Shaping a nanobody against a YmaF family protein

The surface this nanobody covers is a stretch of beta strands and adjoining loops on a YmaF family protein from Bacillaceae, with hydrophobic side chains set among polar and charged ones. All structures and binding effects described here are predicted by computation, not measured in experiments.

Target sequence: MLIPIGTVKPHHSHRFFARTTLVKGHYHYIEGFTKTVNGNGLDGHVHAFQGITSNQGKHYHRFYSVTGPAIPLGDGGHYHEISDRTYYNYDEPLELLYGGVQYAANERPKHDHQFKGITYEAVGYDPYYERIFS

Starting nanobody: QVQLQESGGGLVQAGGSLRLSCAASGNISSILMMGWYRQAPGKERELVAGITRGGTTFYADSVKGRFTISRDNAKNTVYLQMNSLKPEDTAVYYCAVLPPPERSYGGAELYWGQGTQVTVSS

Predicted structure:
């Protein structure tokens, strides 16, 4: 049975890892896996992705964003660009106090970070689908 | 809970320009991406352009350099400026928004507008 190239859309995810911009003398790392979709390298699909940055200086940031569209590789795989901003350094509601301790208003000024990078190749599907038919 | 209103489509000659707009209303305090997809007859919808919460833009290769997406956060409106239009750009254009998923697990799903026709004559 022949399967036309680019018609199969495996369910998959991508690992990501990037460093944020330096802001107020520090940076964070972001890493994780994207939300899954059914897609291939030729269909321009995107992934949502989210997480919490590495902790730096007793704070962290949340991030929730969307990748760029799939970018095909010559071997039948694909990847995505990531580029966005984190949320502010305490984007949670103020009523969510932790252990009776509050951040001092002037001790950690409100800020966010940018990040830019690319994902690793897809995980969670048979890597031979694209190669068999390319 | 999110409602989308597209406008700005129509008939234009090749080489011409159009500007699409999409206003979002309803419960829209957190949107990860706004963008435009298009669908020609007999084809799947494809991403044309998107703009993320943080302001990053993405474009399909076929429109890079000709189309520009922008967002007015005060109006919750996204715009698509389409220049140097080609007959191949003829399609129904759908505004799309990607909210965070309701739960921490599972994927986010796009919400769609009703679509606006763009027709480019040769």
């Amino acid at each position: 049975m022949l399967i036309p190239i680019g018609t199969v859309k495996p369910h998959h995810s991508h690992r990501f890892f990037a460093r944020t911009t330096l802001v107020k003398g520090h940076y964070h790392y972001i890493e994780g896996f994207t939300k899954t979709v059914n897609g291939n390298g030729l269909d321009g699909h995107v992934h949502a992705f989210q997480g919490i940055t590495s902790n730096q200086g007793k704070h962290y940031h949340r991030f929730y964003s969307v990748t760029g569209p799939a970018i095909p590789l010559g071997d039948g795989g694909h990847y995505h660009e990531i580029s966005d901003r984190t949320y502010y350094n305490y984007d949670e509601p103020l009523e969510l106090l932790y252990g009776g301790v509050q951040y001092a208003a002037n001790e950690r000024p409100k800020h966010d970070h940018q990040f830019k990078g690319i994902t690793y190749e897809a995980v969670g599907y048979d890597p031979y689908y694209e190669r068999i038919f390319s | 809970q999110v409602q989308l209103q597209e406008s700005g489509g129509g008939l234009v000659q090749a080489g011409g320009s159009l500007r699409l707009s999409c206003a979002a209303s309803g419960n829209i305090s957190s949107i990860l991406m706004m963008g435009w997809y298009r669908q020609a007859p007999g084809k799947e919808r494809e991403l044309v352009a998107g703009i993320t919460r943080g302001g990053t833009t993405f474009y399909a290769d076929s429109v890079k350099g000709r189309f520009t997406i922008s967002r007015d956060n005060a109006k919750n409106t996204v715009y698509l400026q389409m220049n140097s239009l080609k007959p191949e750009d003829t399609a129904v254009y759908y505004c799309a928004v990607l909210p965070p998923p309701e739960r921490s697990y599972g994927g986010a799903e796009l919400y769609w507008g009703q679509g606006t026709q763009v027709t480019v004559s040769s």

Residues are numbered sequentially along each chain, without an antibody numbering scheme. CDR1, CDR2 and CDR3 are the nanobody's binding loops. Each mutant is built from and compared with the reference, the best design so far.

What does Arg53Lys do in CDR2, where the arginine hydrogen-bonds to the backbone of target Arg85 and rests against target Tyr87? Predicted affinity falls. The mutant cannot be placed reliably on the target, so its contacts are unknown, but positive charge alone seems insufficient here.

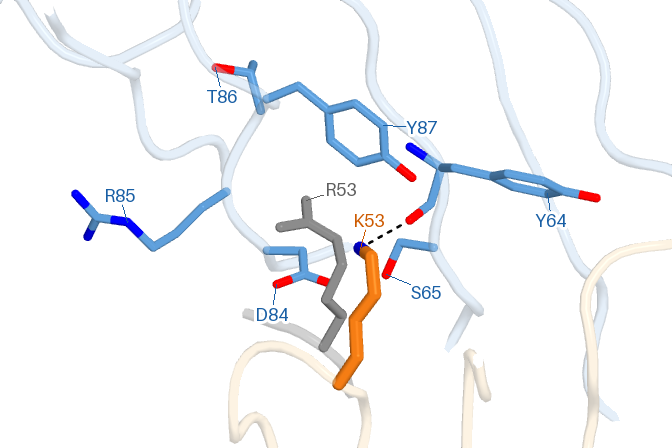
Arg53Lys near target Arg85 and Tyr87, with the old side chain gray, the new one orange and target residues blue. The close-ups each come from a single predicted structure, whose polar contacts are dashed; the discussion ignores those that don't recur across predictions.

How does Arg53Tyr/Phe58Leu/Leu98Phe fare? Besides Arg53, it replaces CDR2's Phe58, which lies along target Thr67, Gly68 and Pro69, and CDR3's Leu98, which touches target Val66. Predicted affinity falls sharply. No dependable binding arrangement emerges, and the loss cannot be assigned to any single change.

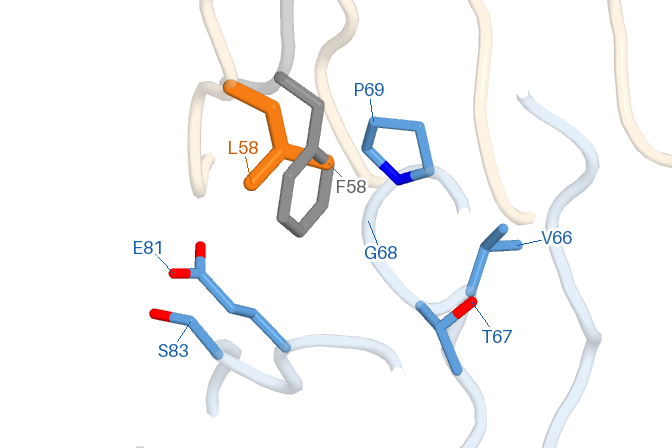
Phe58Leu beside target Thr67, Gly68 and Pro69.

Does Ser104Gly matter in CDR3, where the serine's backbone hydrogen-bonds to target Lys35? Predicted affinity is essentially unchanged, and the reference keeps serine. Glycine only grazes Lys35, suggesting that neither that bond nor the serine side chain contributes much.

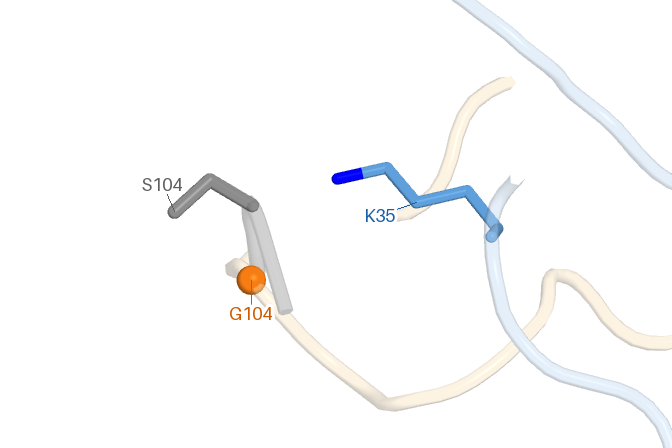
Ser104Gly near target Lys35, with the old binder overlaid on the new pose.

What follows from Thr52Asp, at a CDR2 threonine that hydrogen-bonds to target Asp84? The change lowers predicted affinity and leaves the complex's geometry uncertain. Repulsion between neighboring negative charges is a plausible cause.

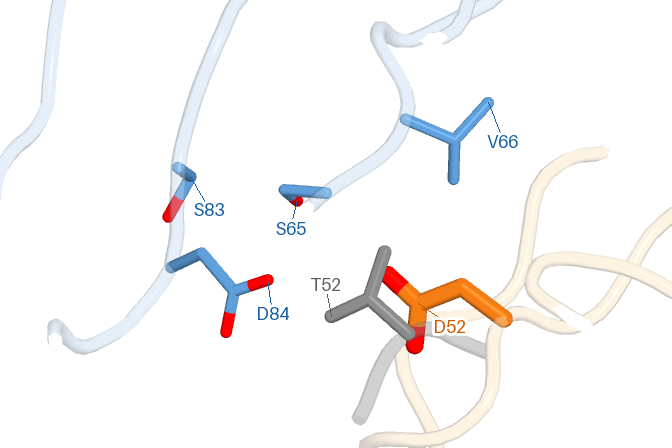
Thr52Asp near target Val66, Ser83 and Asp84.

What about Phe58Tyr, which adds a hydroxyl to the ring lying on the target's Thr67 to Pro69 loop? Predicted affinity rises, and this mutant becomes the reference. Tyrosine covers the same residues, its flat ring suiting a glycine and proline surface, but the contacts do not explain its advantage.

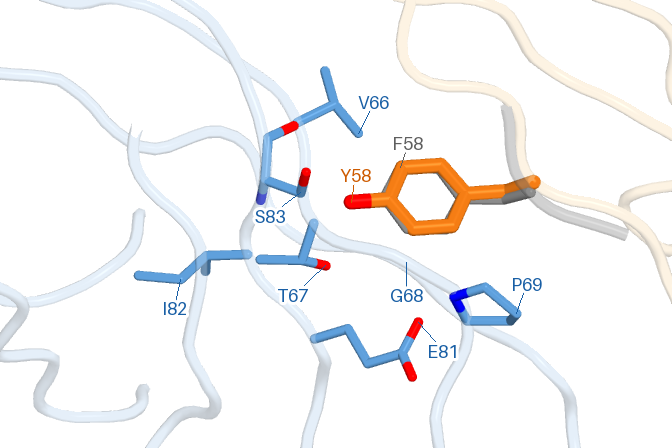
Phe58Tyr with target Thr67, Gly68, Pro69 and Glu81.

Where does Arg53His/Pro100Ile/Tyr105Ile lead? In this reference, Arg53 bonds to the backbone of target Arg85 and Thr86 and leans on Tyr87. In CDR3, Pro100 just brushes target Tyr64, while Tyr105 has no lasting contact. Predicted affinity falls. His53 bonds to the Tyr64 backbone instead, Ile100 packs against Tyr64, Ile105 stays unengaged, and framework Tyr37 gains a bond to the backbone of target Gly44. Losing the arginine may outweigh these additions, though this mutant cannot separate the effects.

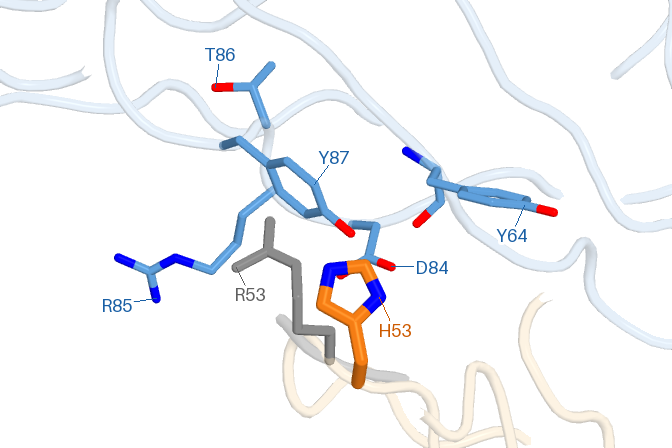
Arg53His among target Tyr64, Arg85, Thr86 and Tyr87.

How does Leu32Arg affect CDR1, where the leucine sits against target Tyr64? There is a fall in predicted affinity, even though arginine touches target Tyr64 and Ser65 and hydrogen-bonds to Gln50. Partly burying a charge may cost more than the new bond repays.

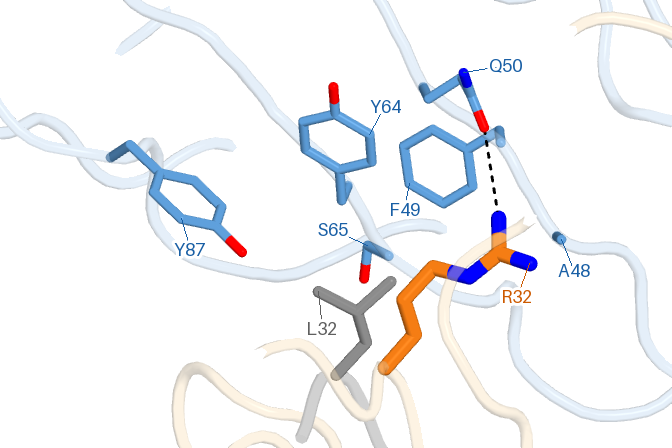
Leu32Arg near target Gln50, Tyr64 and Ser65.

What happens with Pro100Ile/Gly106Asp/Gly107Asp in CDR3, where the proline skims target Tyr64 and both glycines scarcely reach target Lys35? Predicted affinity rises, and all three changes join Tyr58 in the reference. Ile100 packs against Tyr64, Asp107 hydrogen-bonds to target Thr36, and Asp106 remains at the edge of Lys35. The binder's Arg53 also gains a bond to the Tyr64 backbone. Fuller hydrophobic packing and negative charge near a lysine could both help, but no change is isolated.

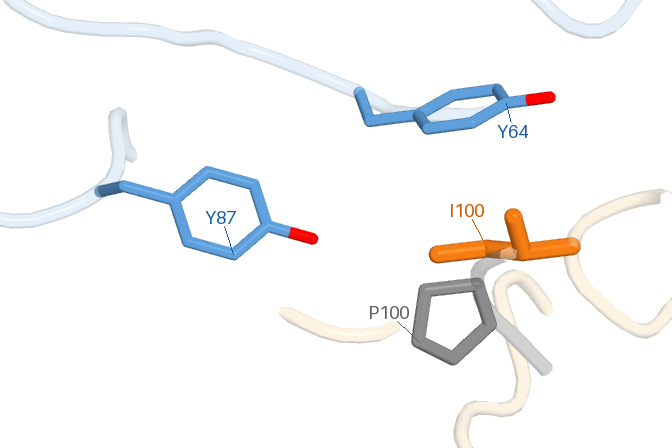
Pro100Ile with target Tyr64 and Tyr87.

What does Arg53His do alone, now that the arginine bonds to the backbone of target Tyr64 and Arg85 and touches Tyr87? It lowers predicted affinity. Histidine keeps the Tyr64 bond and Tyr87 contact but loses Arg85, probably because it is too short to bridge these strands of backbone.

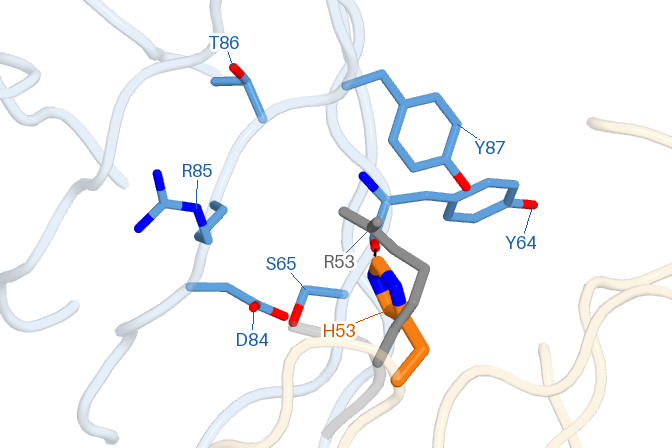
Arg53His beside target Tyr64, Arg85 and Tyr87.

What comes of Met33Tyr, at a CDR1 methionine resting on target Val66? Predicted affinity rises sharply, making this the reference. The tyrosine spans target Val46 and Val66, and its broad, rigid ring likely covers this hydrophobic patch more fully. Contacts shift elsewhere too: binder Tyr58 meets target Glu81, binder Ala108 meets target Lys35, and binder Glu109 bonds to the backbone of target Asn38. Meanwhile, Thr52 gives up target Asp84, and Arg53 leaves target Arg85 and Tyr87. Part of the gain may come from this resettling.

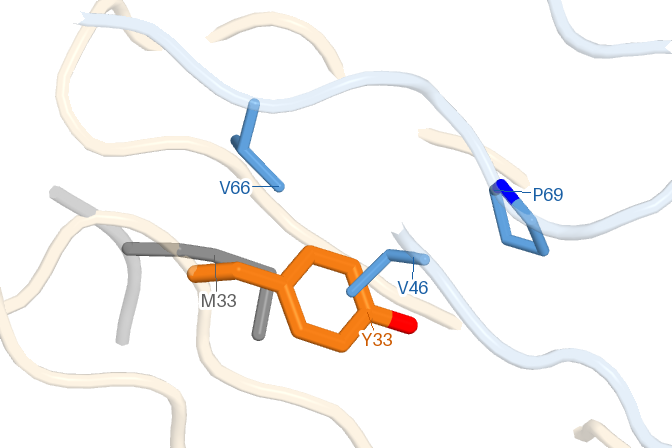
Met33Tyr with target Val46, Val66 and Pro69.

Does Pro101Leu make a difference, at a CDR3 proline now in only faint contact with target Lys35 and Tyr64? Predicted affinity holds about level, so proline stays. Leucine finds no stable partner, and binder Ser104 loses its bond to Lys35, again suggesting that this bond matters little.

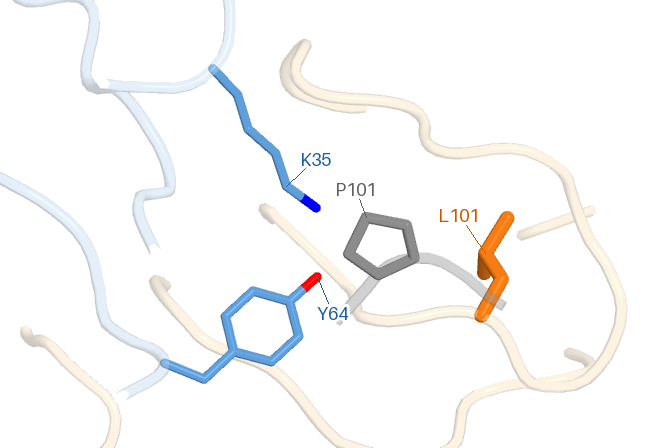
Pro101Leu near target Lys35 and Tyr64.

How does Arg53His behave in this reference, where the arginine simply bonds to the backbone of target Tyr64? Once more, predicted affinity falls. Histidine makes no persistent target contact, consistent with insufficient reach.

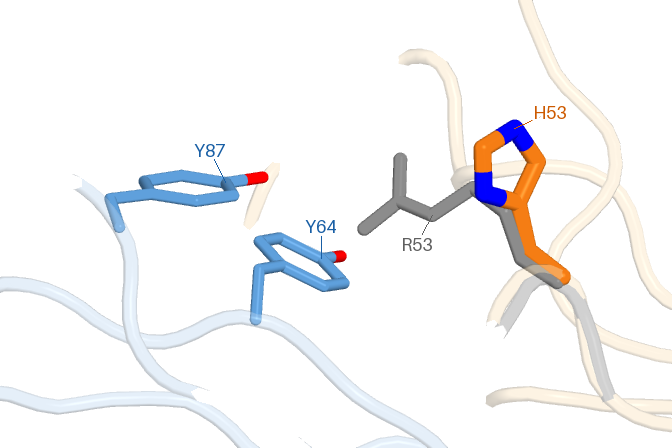
Arg53His with target Tyr64 and Tyr87.

What is the effect of Tyr58Asn, at the ring covering target Gly68, Pro69 and Glu81? A steep fall in predicted affinity results, with no trustworthy placement of the binder. A small polar amide presumably cannot replace the aromatic packing surface.

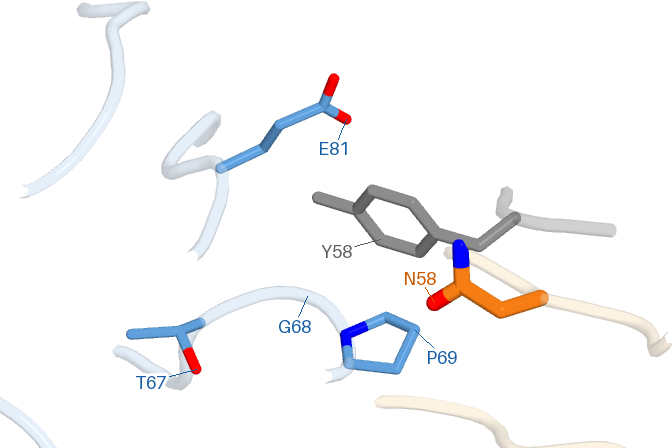
Tyr58Asn beside target Gly68, Pro69 and Glu81.

How does Thr52Pro/Arg53Leu/Leu110Val compare? Thr52 now touches target Val66, Arg53 bonds to the target's Tyr64 backbone, and CDR3's Leu110 grazes target Val46. Predicted affinity falls a long way. Pro52 still touches Val66, but Leu53 and Val110 hold no steady contacts. The binder also loses the links from Thr56 to target Ser83, Tyr58 to target Glu81, and Glu109 to target Asn38. Arginine removal or a proline-constrained CDR2 could contribute, though their shares are unknown.

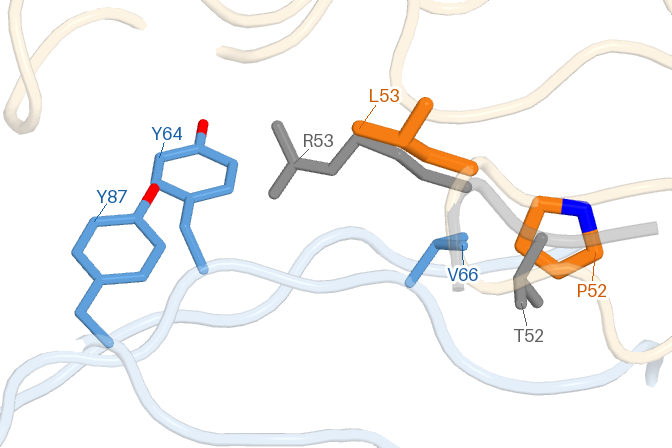
Thr52Pro/Arg53Leu near target Tyr64, Val66 and Tyr87.

What does Leu32Gln bring, with the leucine now lying across target Tyr64, Ser65 and Val66? Predicted affinity falls. Glutamine keeps Val66 and bonds to the Ser65 backbone, but neither it nor binder Ile100 now packs against Tyr64. As with arginine here, a new hydrogen bond appears a poor trade for a nonpolar side chain.

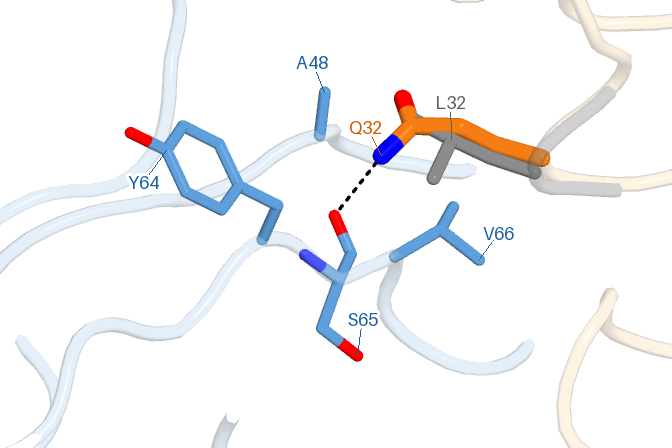
Leu32Gln beside target Tyr64, Ser65 and Val66.

What happens when Arg53Met replaces the arginine bonded to the backbone of target Tyr64? The fall in predicted affinity is large. Methionine hardly reaches Tyr64, and binder Glu109 loses its bond to target Asn38. Length without a hydrogen-bond donor seems inadequate.

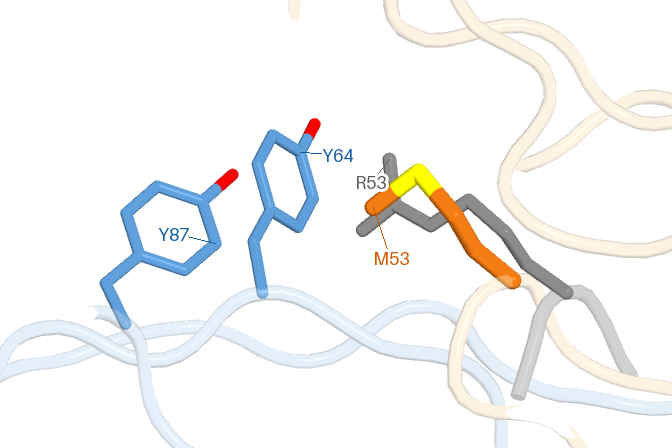
Arg53Met near target Tyr64 and Tyr87.

The best design overall carries Met33Tyr/Phe58Tyr/Pro100Ile/Gly106Asp/Gly107Asp. Its predicted affinity is far above that of the starting nanobody, and its interface is modelled with confidence.

Final nanobody: QVQLQESGGGLVQAGGSLRLSCAASGNISSILYMGWYRQAPGKERELVAGITRGGTTYYADSVKGRFTISRDNAKNTVYLQMNSLKPEDTAVYYCAVLPIPERSYDDAELYWGQGTQVTVSS

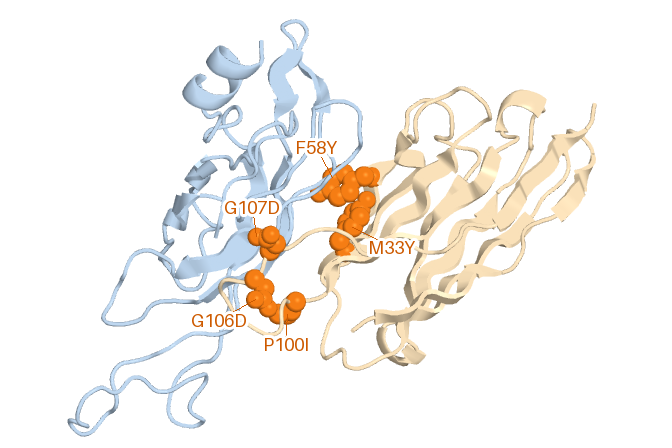
The final complex, with the target pale blue, the binder pale orange and side chains that differ from the start as orange spheres.

The predictions favor a binder that covers target Val46, Tyr64 and Val66 with hydrophobic and aromatic side chains: leucine at binder position 32, tyrosine at 33 and possibly isoleucine at 100, which is favored only as part of a set with Asp106 and Asp107. Over target Gly68 and Pro69, they favor a ring at binder position 58, tyrosine more than phenylalanine. At binder position 53 they prefer arginine, probably because it combines long reach with a broad group of donors for the target's backbone. Around these, binder Tyr37, Thr56 and Glu109 bond to target backbone, while Leu47, Thr52 and Ala108 add packing.

The predictions disfavor replacing the binder's Arg53, removing the ring at 58, putting polar or charged side chains at 32, or placing an acid at 52 near target Asp84. They are largely indifferent to the changes tried at binder positions 101 and 104.